The target is a PIN domain-containing protein: MIILDTGAVKALAAGHKALNLLAGNMANTPGDQLRIPALCLMRAEADEERLHRRVLAFSSVVVDPLDTMAAASVGSMIRDGYGASDTCHALYCALPRAEFTGMSTLLTGGEGHYPPGVVTVDIDSPGMLGFP

The starting binder is: MTEEEALKVAERFAEAAGNGDAKTAREIMLPYLADSDAHSKIMEQVLEIGFEYTASDDPEKRKQGQAILKEMAEVELFVLVFPAELN

Structure prediction before any mutation:
Amino acid sequence: MIILDTGAVKALAAGHKALNLLAGNMANTPGDQLRIPALCLMRAEADEERLHRRVLAFSSVVVDPLDTMAAASVGSMIRDGYGASDTCHALYCALPRAEFTGMSTLLTGGEGHYPPGVVTVDIDSPGMLGFP
Amino acid sequence: MTEEEALKVAERFAEAAGNGDAKTAREIMLPYLADSDAHSKIMEQVLEIGFEYTASDDPEKRKQGQAILKEMAEVELFVLVFPAELN
């Protein structure tokens, strides 16, 4: 599962080359989805008018809702100092849950925002820019 | 590719990645990226190795497992972003 945080969502909307290739290529593969935490989309839209239109145009993009369990967990993470609400929602989506025990990859422009044990990849990492 | 062959490649990848040698780990995978069957079989084994390490009671093994899973994610992202460049 691949998750985009606020910075990655904003970069996708701004025309980031590798992210746009990723989103376009995943639209051609049934079952592959880019997951956007709702609070990351909310923050991105608050920062950039009409950003959601560019991002949600990709058929590969799915928004992960702030449901009851997510809201409770995010609230606890904020209280425990893990970060702002969007960072905590991305962390919640990236961690194993009862209904999902596979690996998640969190694409971000700020890997330092997340604790050890979350698999993060920078949006400009070697895999995203092309290996040598 | 047999499962035994895939495991041998996965162990080489995991050793390199877990020791912080990301470049060697990527180079080990390059010959297999255009072969979707080989790539998939190798990455299934890498995932199992990575999860085993991250479940360890030893903090150093947990750190190695995190590095293994991160380099696995880097390779998978490369394949997804640049499928035409796998030749």
């Amino acid at each position: 599962m691949i998750i985009l945080d606020t910075g990655a969502v904003k970069a996708l909307a701004a025309g980031h080359k590798a992210l746009n290739l990723l989103a376009g290529n995943m639209a051609n593969t049934p079952g592959d989805q880019l997951r956007i935490p709702a609070l990351c989309l909310m923050r991105a839209e608050a920062d950039e008018e009409r950003l959601h239109r560019r991002v949600l145009a990709f058929s590969s993009v799915v928004v992960d809702p702030l449901d009851t369990m997510a809201a409770a967990s995010v609230g606890s993470m904020i209280r425990d100092g893990y970060g702002a609400s969007d960072t905590c929602h991305a962390l919640y989506c990236a961690l194993p849950r009862a209904e999902f025990t596979g690996m998640s990859t969190l694409l971000t422009g700020g890997e330092g925002h997340y604790p050890p044990g979350v698999v993060t990849v920078d949006i400009d990492s070697p895999g995203m820019l092309g290996f040598p | 590719m047999t499962e035994e062959e895939a495991l041998k490649v996965a162990e080489r990848f995991a050793e390199a990645a877990g020791n912080g040698d990301a470049k060697t780990a990527r180079e080990i995978m390059l010959p297999y990226l255009a072969d979707s069957d080989a790539h998939s079989k190798i990455m299934e084994q890498v995932l199992e190795i990575g999860f085993e390490y991250t479940a360890s009671d030893d903090p150093e093994k947990r750190k190695q497992g995190q590095a293994i899973l991160k380099e696995m994610a880097e390779v998978e992202l490369f394949v997804l972003v640049f499928p035409a460049e796998l030749n």

However plausible they look, the structures and binding effects that follow are all computed, not measured.

How would L80N change the binder's engagement with the target? It greatly weakens predicted engagement. In the starting design, L80 on the binder's fourth helix rests against target L22, while its backbone hydrogen-bonds to target N25. With asparagine, no reliable pose emerges. Asparagine has the same backbone, so the likely problem is the missing hydrophobic side chain.

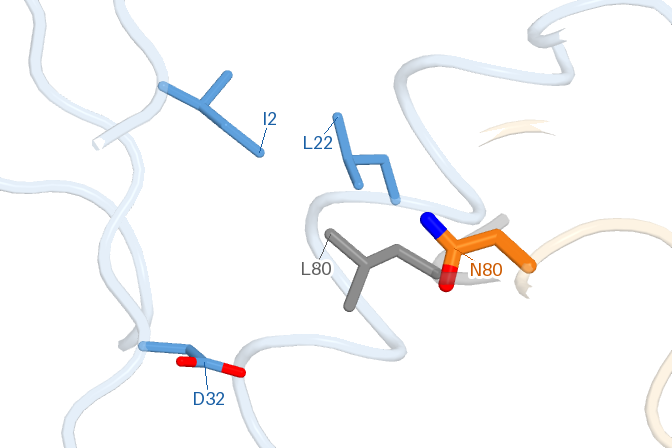
L80N is overlaid on the earlier pose, with the old side chain gray, the new one orange, and target I2, L22 and D32 blue. Dashes in these pictures mark polar contacts in a single prediction; some don't hold up in repeat predictions, and the text doesn't count them.

Is predicted binding up, down or flat after R26W? About flat, so the start remains the running best. On helix 2, arginine lies against target P126 and F131, whereas tryptophan meets target P132. Helix 4 gains some contacts and loses others, suggesting an even trade.

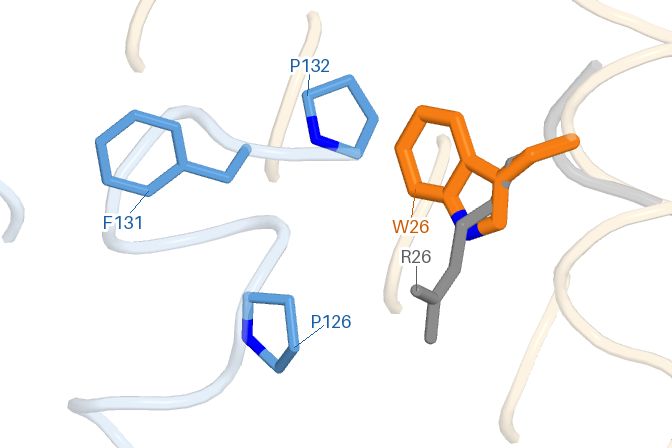
R26W appears with target P126, F131 and P132.

Does the variant with L30E and K70L gain or lose affinity against the running best? It loses much of its predicted affinity, and its placement becomes uncertain. K70, on helix 4, forms a salt bridge with target E111 and a hydrogen bond to the target's T120 backbone; a leucine side chain can do neither. L30, on helix 2, has no steady target contact, though a charge there might disturb the fold.

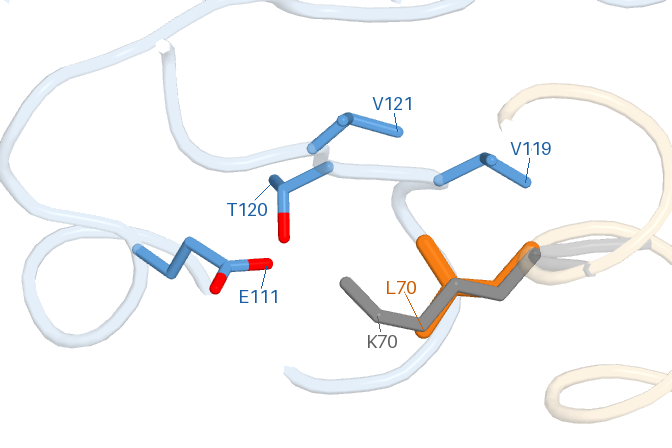
K70L is overlaid on the earlier pose beside target E111, V119, T120 and V121.

Do E74V and F78E make this binder stickier? No, far less sticky in the prediction. On helix 4, E74 hydrogen-bonds to target S125 and the backbone of G127, while F78 covers target G127, G130 and F131. Valine only grazes target V121, and the new glutamate finds no steady partner. Losing either the hydrogen bonds or the aromatic packing could be responsible.

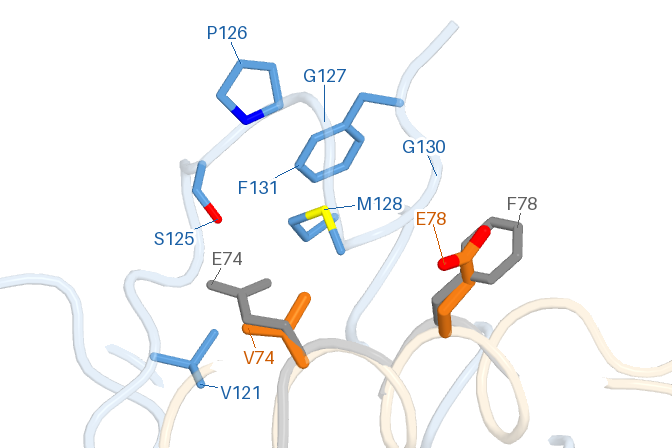
E74V and F78E appear with target V121, S125, G127, G130 and F131.

How would L69I with P83Q change engagement? The pair sharply weakens modelled engagement. Isoleucine keeps leucine's contacts from helix 4 to target M103 and V119, but binder F51 loses M103. In the binder's tail loop, glutamine only brushes target N25, where proline sat closely. Altered branching or lost proline rigidity may matter, though these modest contact changes hardly explain the size of the drop.

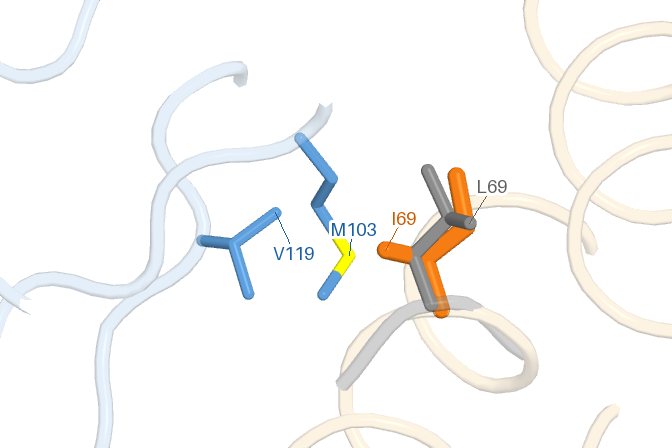
L69I appears with target M103 and V119.

Up, down or flat: predicted binding after L77T and F82K? Far down, with no dependable pose. L77 on helix 4 nestles against target L107, V121 and M128, and F82 in the tail meets target M128, L129 and G130. A small polar residue and a charged one probably suit this greasy surface poorly, though their effects cannot be separated.

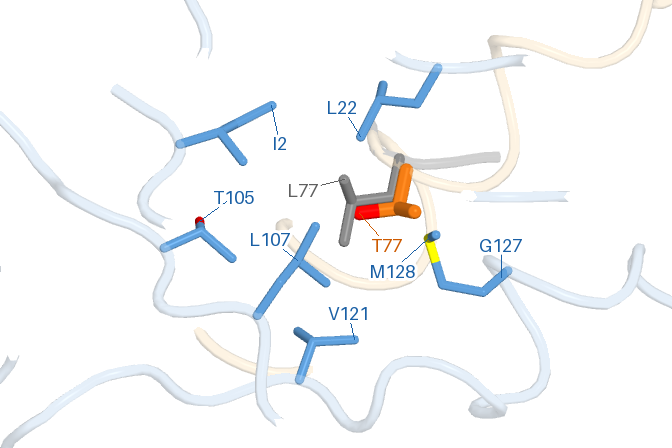
L77T is overlaid on the earlier pose near target L107, V121 and M128.

Is affinity gained or lost with L47D and M72I? Computed affinity falls steeply. L47 on helix 3 and M72 on helix 4 both press against target M103. Aspartate gives up that contact, and isoleucine scarcely reaches it. Together, the swaps seem to strip away part of the hydrophobic cover around the target's methionine.

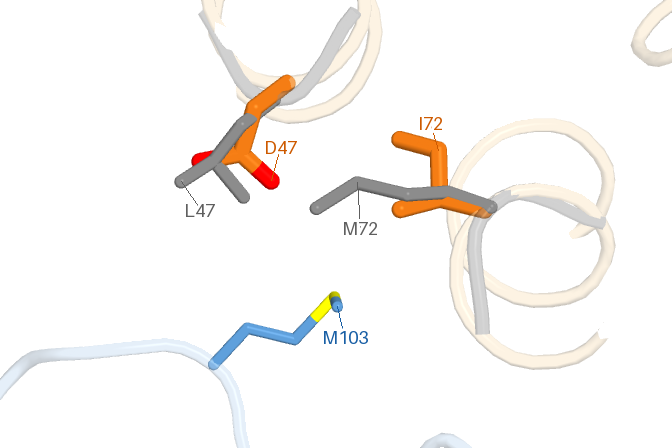
M72I and L47D appear with target M103.

Does L80Q make the binder stickier? No, it is predicted to be much less sticky, and cannot be placed reliably. Glutamine is longer than asparagine, but its polar amide apparently substitutes no better for leucine against target L22.

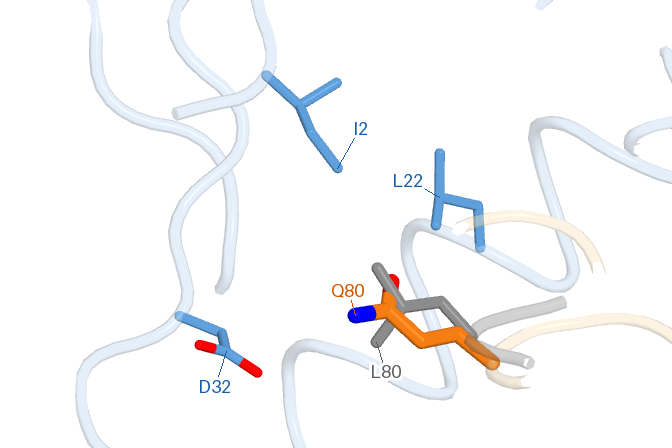
L80Q is overlaid on the earlier pose beside target I2, L22 and D32.

What would E74N and V81H do to engagement? They weaken predicted engagement. V81, at the end of helix 4, sits among target A18, L21, L22 and M128. Histidine keeps these neighbours and hydrogen-bonds to the A18 and M128 backbones, but the backbone bond to target N25 disappears. Meanwhile, N74 rests on target G130 without glutamate's hydrogen bonds. The new bonds seemingly fail to repay what is lost.

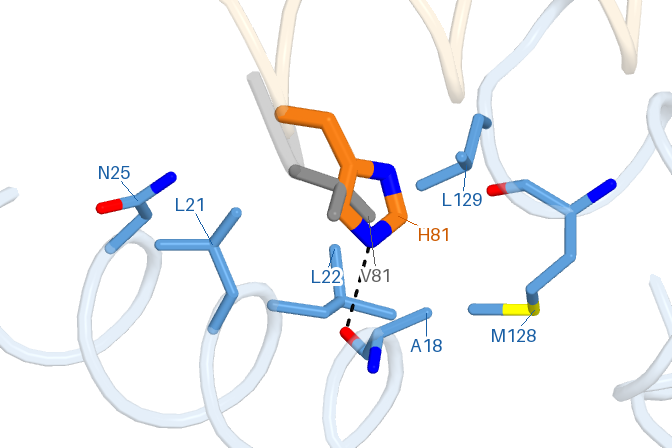
V81H appears with target A18, L21, L22, N25, M128 and L129.

Does binding go up, go down or stay flat after L80T? Far down in the prediction, again without a trustworthy pose. Short, polar threonine probably cannot reproduce leucine's fit against target L22. Like asparagine and glutamine, it points to a need for hydrophobic bulk here.

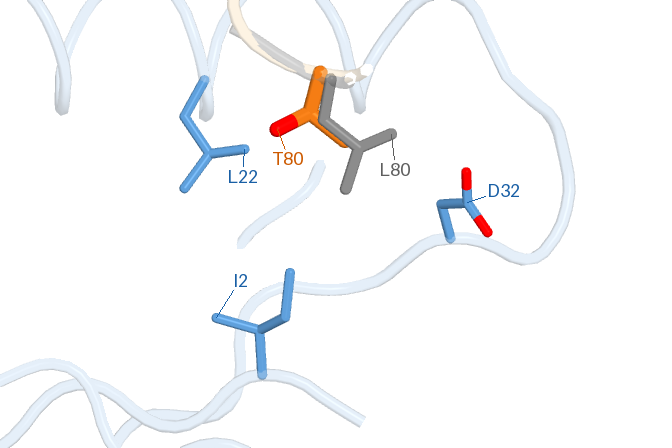
L80T is overlaid on the earlier pose beside target I2, L22 and D32.

Does the variant with S36D and V81L gain or lose affinity? It gains predicted affinity, and both swaps enter the running best. Leucine retains valine's contacts with target A18, L21, L22 and M128, plus the backbone bond to N25, and may fill that pocket better. Position 36, on helix 3, has no steady target contact before or after, and some packing elsewhere is lost. Neither swap can be credited alone.

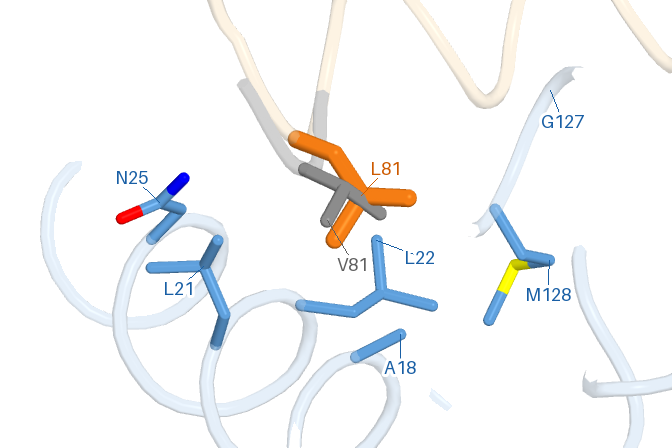
V81L appears with target A18, L21, L22, N25 and M128.

Do E74T and L77Y make this new running best stickier? No, the modelled binder is far less sticky and has no settled pose. Threonine may be too short for glutamate's hydrogen bonds to target S125 and G127. Tyrosine may crowd the space leucine occupies against target L107, V121 and M128.

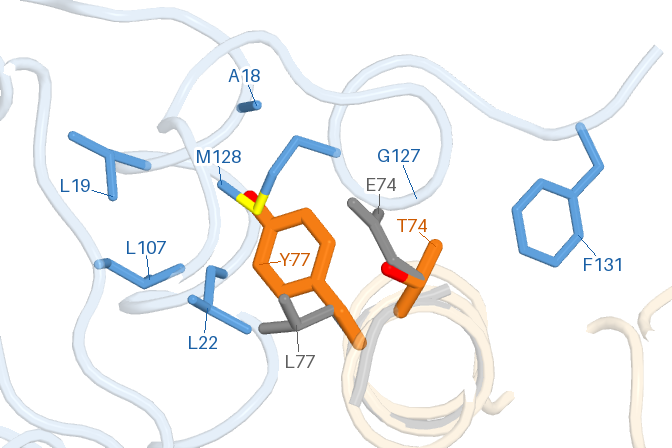
L77Y and E74T are overlaid on the earlier pose near target L107, G127, M128 and F131.

How would E85K change engagement? It strengthens predicted engagement and is carried forward. In the tail loop, glutamate has no steady target contact, while lysine just brushes target G130. Binder E74 also regains its packing against target F131. The charge reversal may improve local electrostatics, but such light contact leaves the reason uncertain.

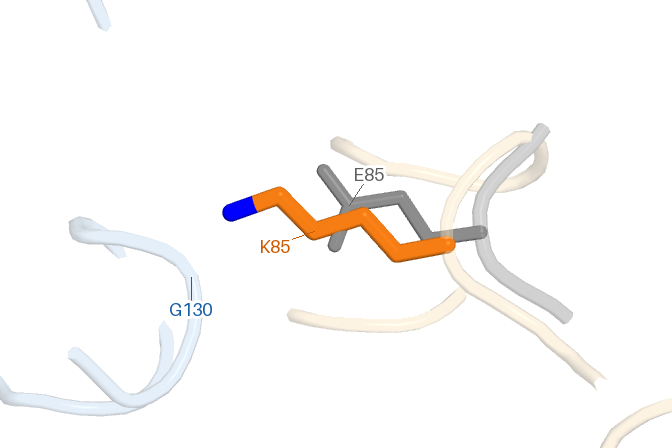
E85K appears with target G130.

Up, down or flat: computed binding after L81I? Far down, with no convincing placement. Isoleucine is as large and greasy as leucine but branches nearer the backbone, which may fit poorly among target A18, L21, L22 and M128. Valine branches there too and is tolerated, so the likely issue is that branching combined with extra length.

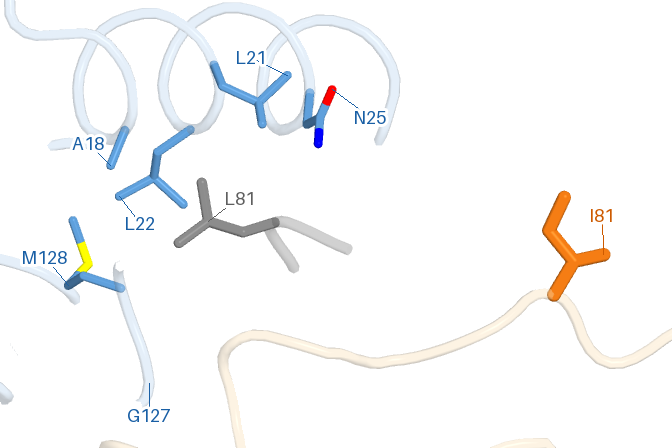
L81I is overlaid on the earlier pose among target A18, L21, L22 and M128.

Does the R26I variant gain or lose affinity? It suffers a large predicted loss, and its pose becomes unreliable. In the running best, R26 leans on target F131. Since tryptophan is tolerated in the starting design, this position may need reach or a flat group, both of which isoleucine lacks.

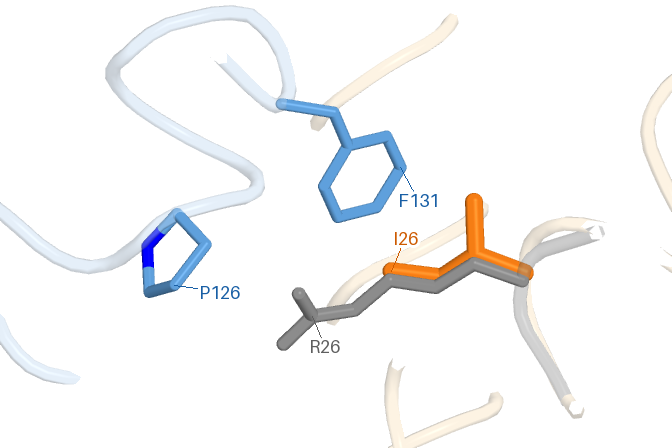
R26I is overlaid on the earlier pose beside target P126 and F131.

Is the binder stickier with T54R? No, it is expected to be far less sticky. T54, on helix 3, has no steady target contact, yet the variant cannot be placed with confidence. Lost contacts at this position cannot explain that; a long, charged arginine might clash with the target or disturb the binder's helices.

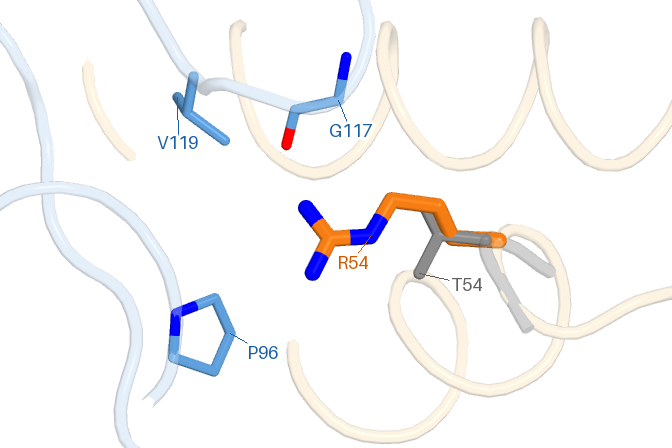
T54R is overlaid on the earlier pose near target P96, G117 and V119.

What happens to engagement with L81K? Predicted engagement weakens greatly, leaving no credible pose. Lysine would bring a charge into leucine's hydrophobic seat among target A18, L21, L22 and M128, where shedding water is probably costly.

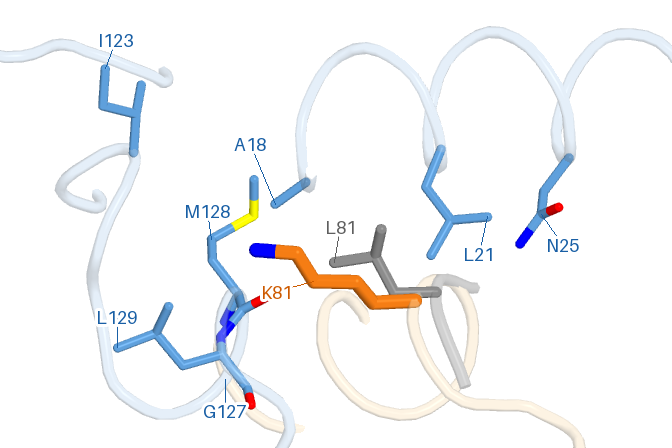
L81K is overlaid on the earlier pose near target A18, L21, N25 and M128.

Is modelled binding up, down or flat after S40G? Essentially flat, so serine stays. Neither residue makes steady target contact from this spot on helix 3, and glycine's added flexibility appears to be tolerated.

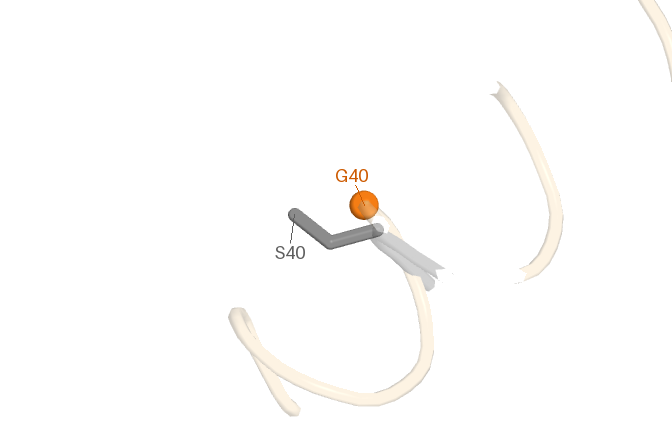
S40G is shown with no target residue close enough to draw.

Do T54R and L81I together gain or lose affinity against the running best? They lose heavily in predicted affinity, as each does alone, and give no reliable pose. Arginine at a position without steady target contact apparently cannot make up for replacing the leucine beside target A18, L21, L22 and M128.

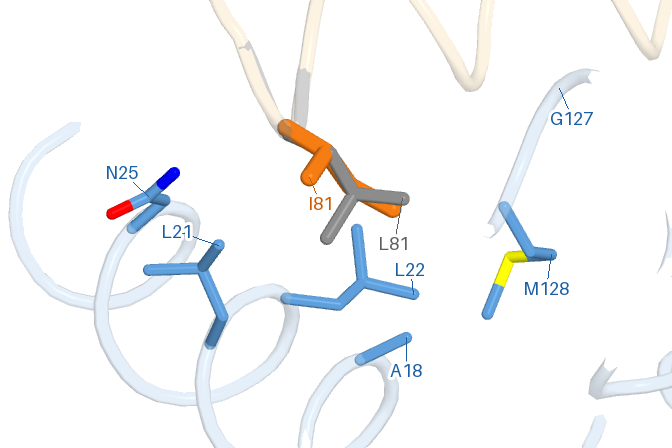
L81I from this variant is overlaid on the earlier pose among target A18, L21, L22 and M128.

The best design overall carries S36D, V81L and E85K, has a confidently modelled interface, and is predicted to bind far better than the start: MTEEEALKVAERFAEAAGNGDAKTAREIMLPYLADDDAHSKIMEQVLEIGFEYTASDDPEKRKQGQAILKEMAEVELFVLLFPAKLN

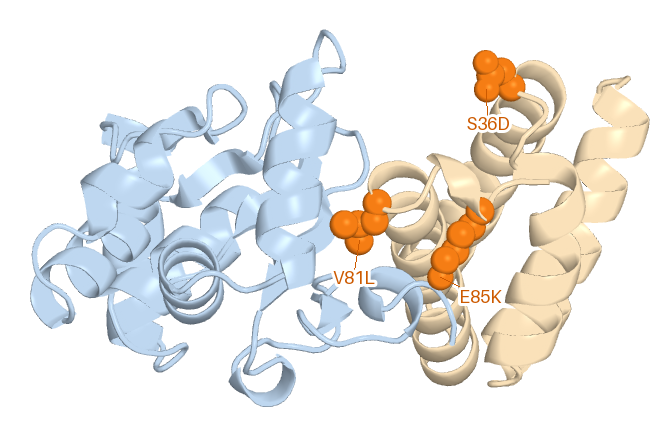
The final complex shows the target in pale blue, the binder in pale orange, and side chains that differ from the start as orange spheres.

So what does this target want from a binder? The predictions favor a closely fitted hydrophobic face along helix 4 and the tail. That means leucine at 80 against target L22, and leucine at 81 among target A18, L21, L22 and M128. Binder L77 and F82 extend this face around target M128, while binder L47, F51 and L69 cover target M103.

Around that core, the favored design keeps K70 paired with target E111, E74 hydrogen-bonded to target S125 and G127, and Q66 bonded to the backbone of target P116. Aromatic F78 and long R26 lie against target F131, and lysine is preferred to glutamate at binder position 85.

The predictions argue against polar residues at binder position 80, isoleucine or lysine at 81, isoleucine at 26 and arginine at 54. Paired swaps suggest, less certainly, preserving the other hydrophobic contacts and the polar bonds at 70 and 74. Matching the chemistry is only part of the job, since even leucine and isoleucine can give very different predicted binding.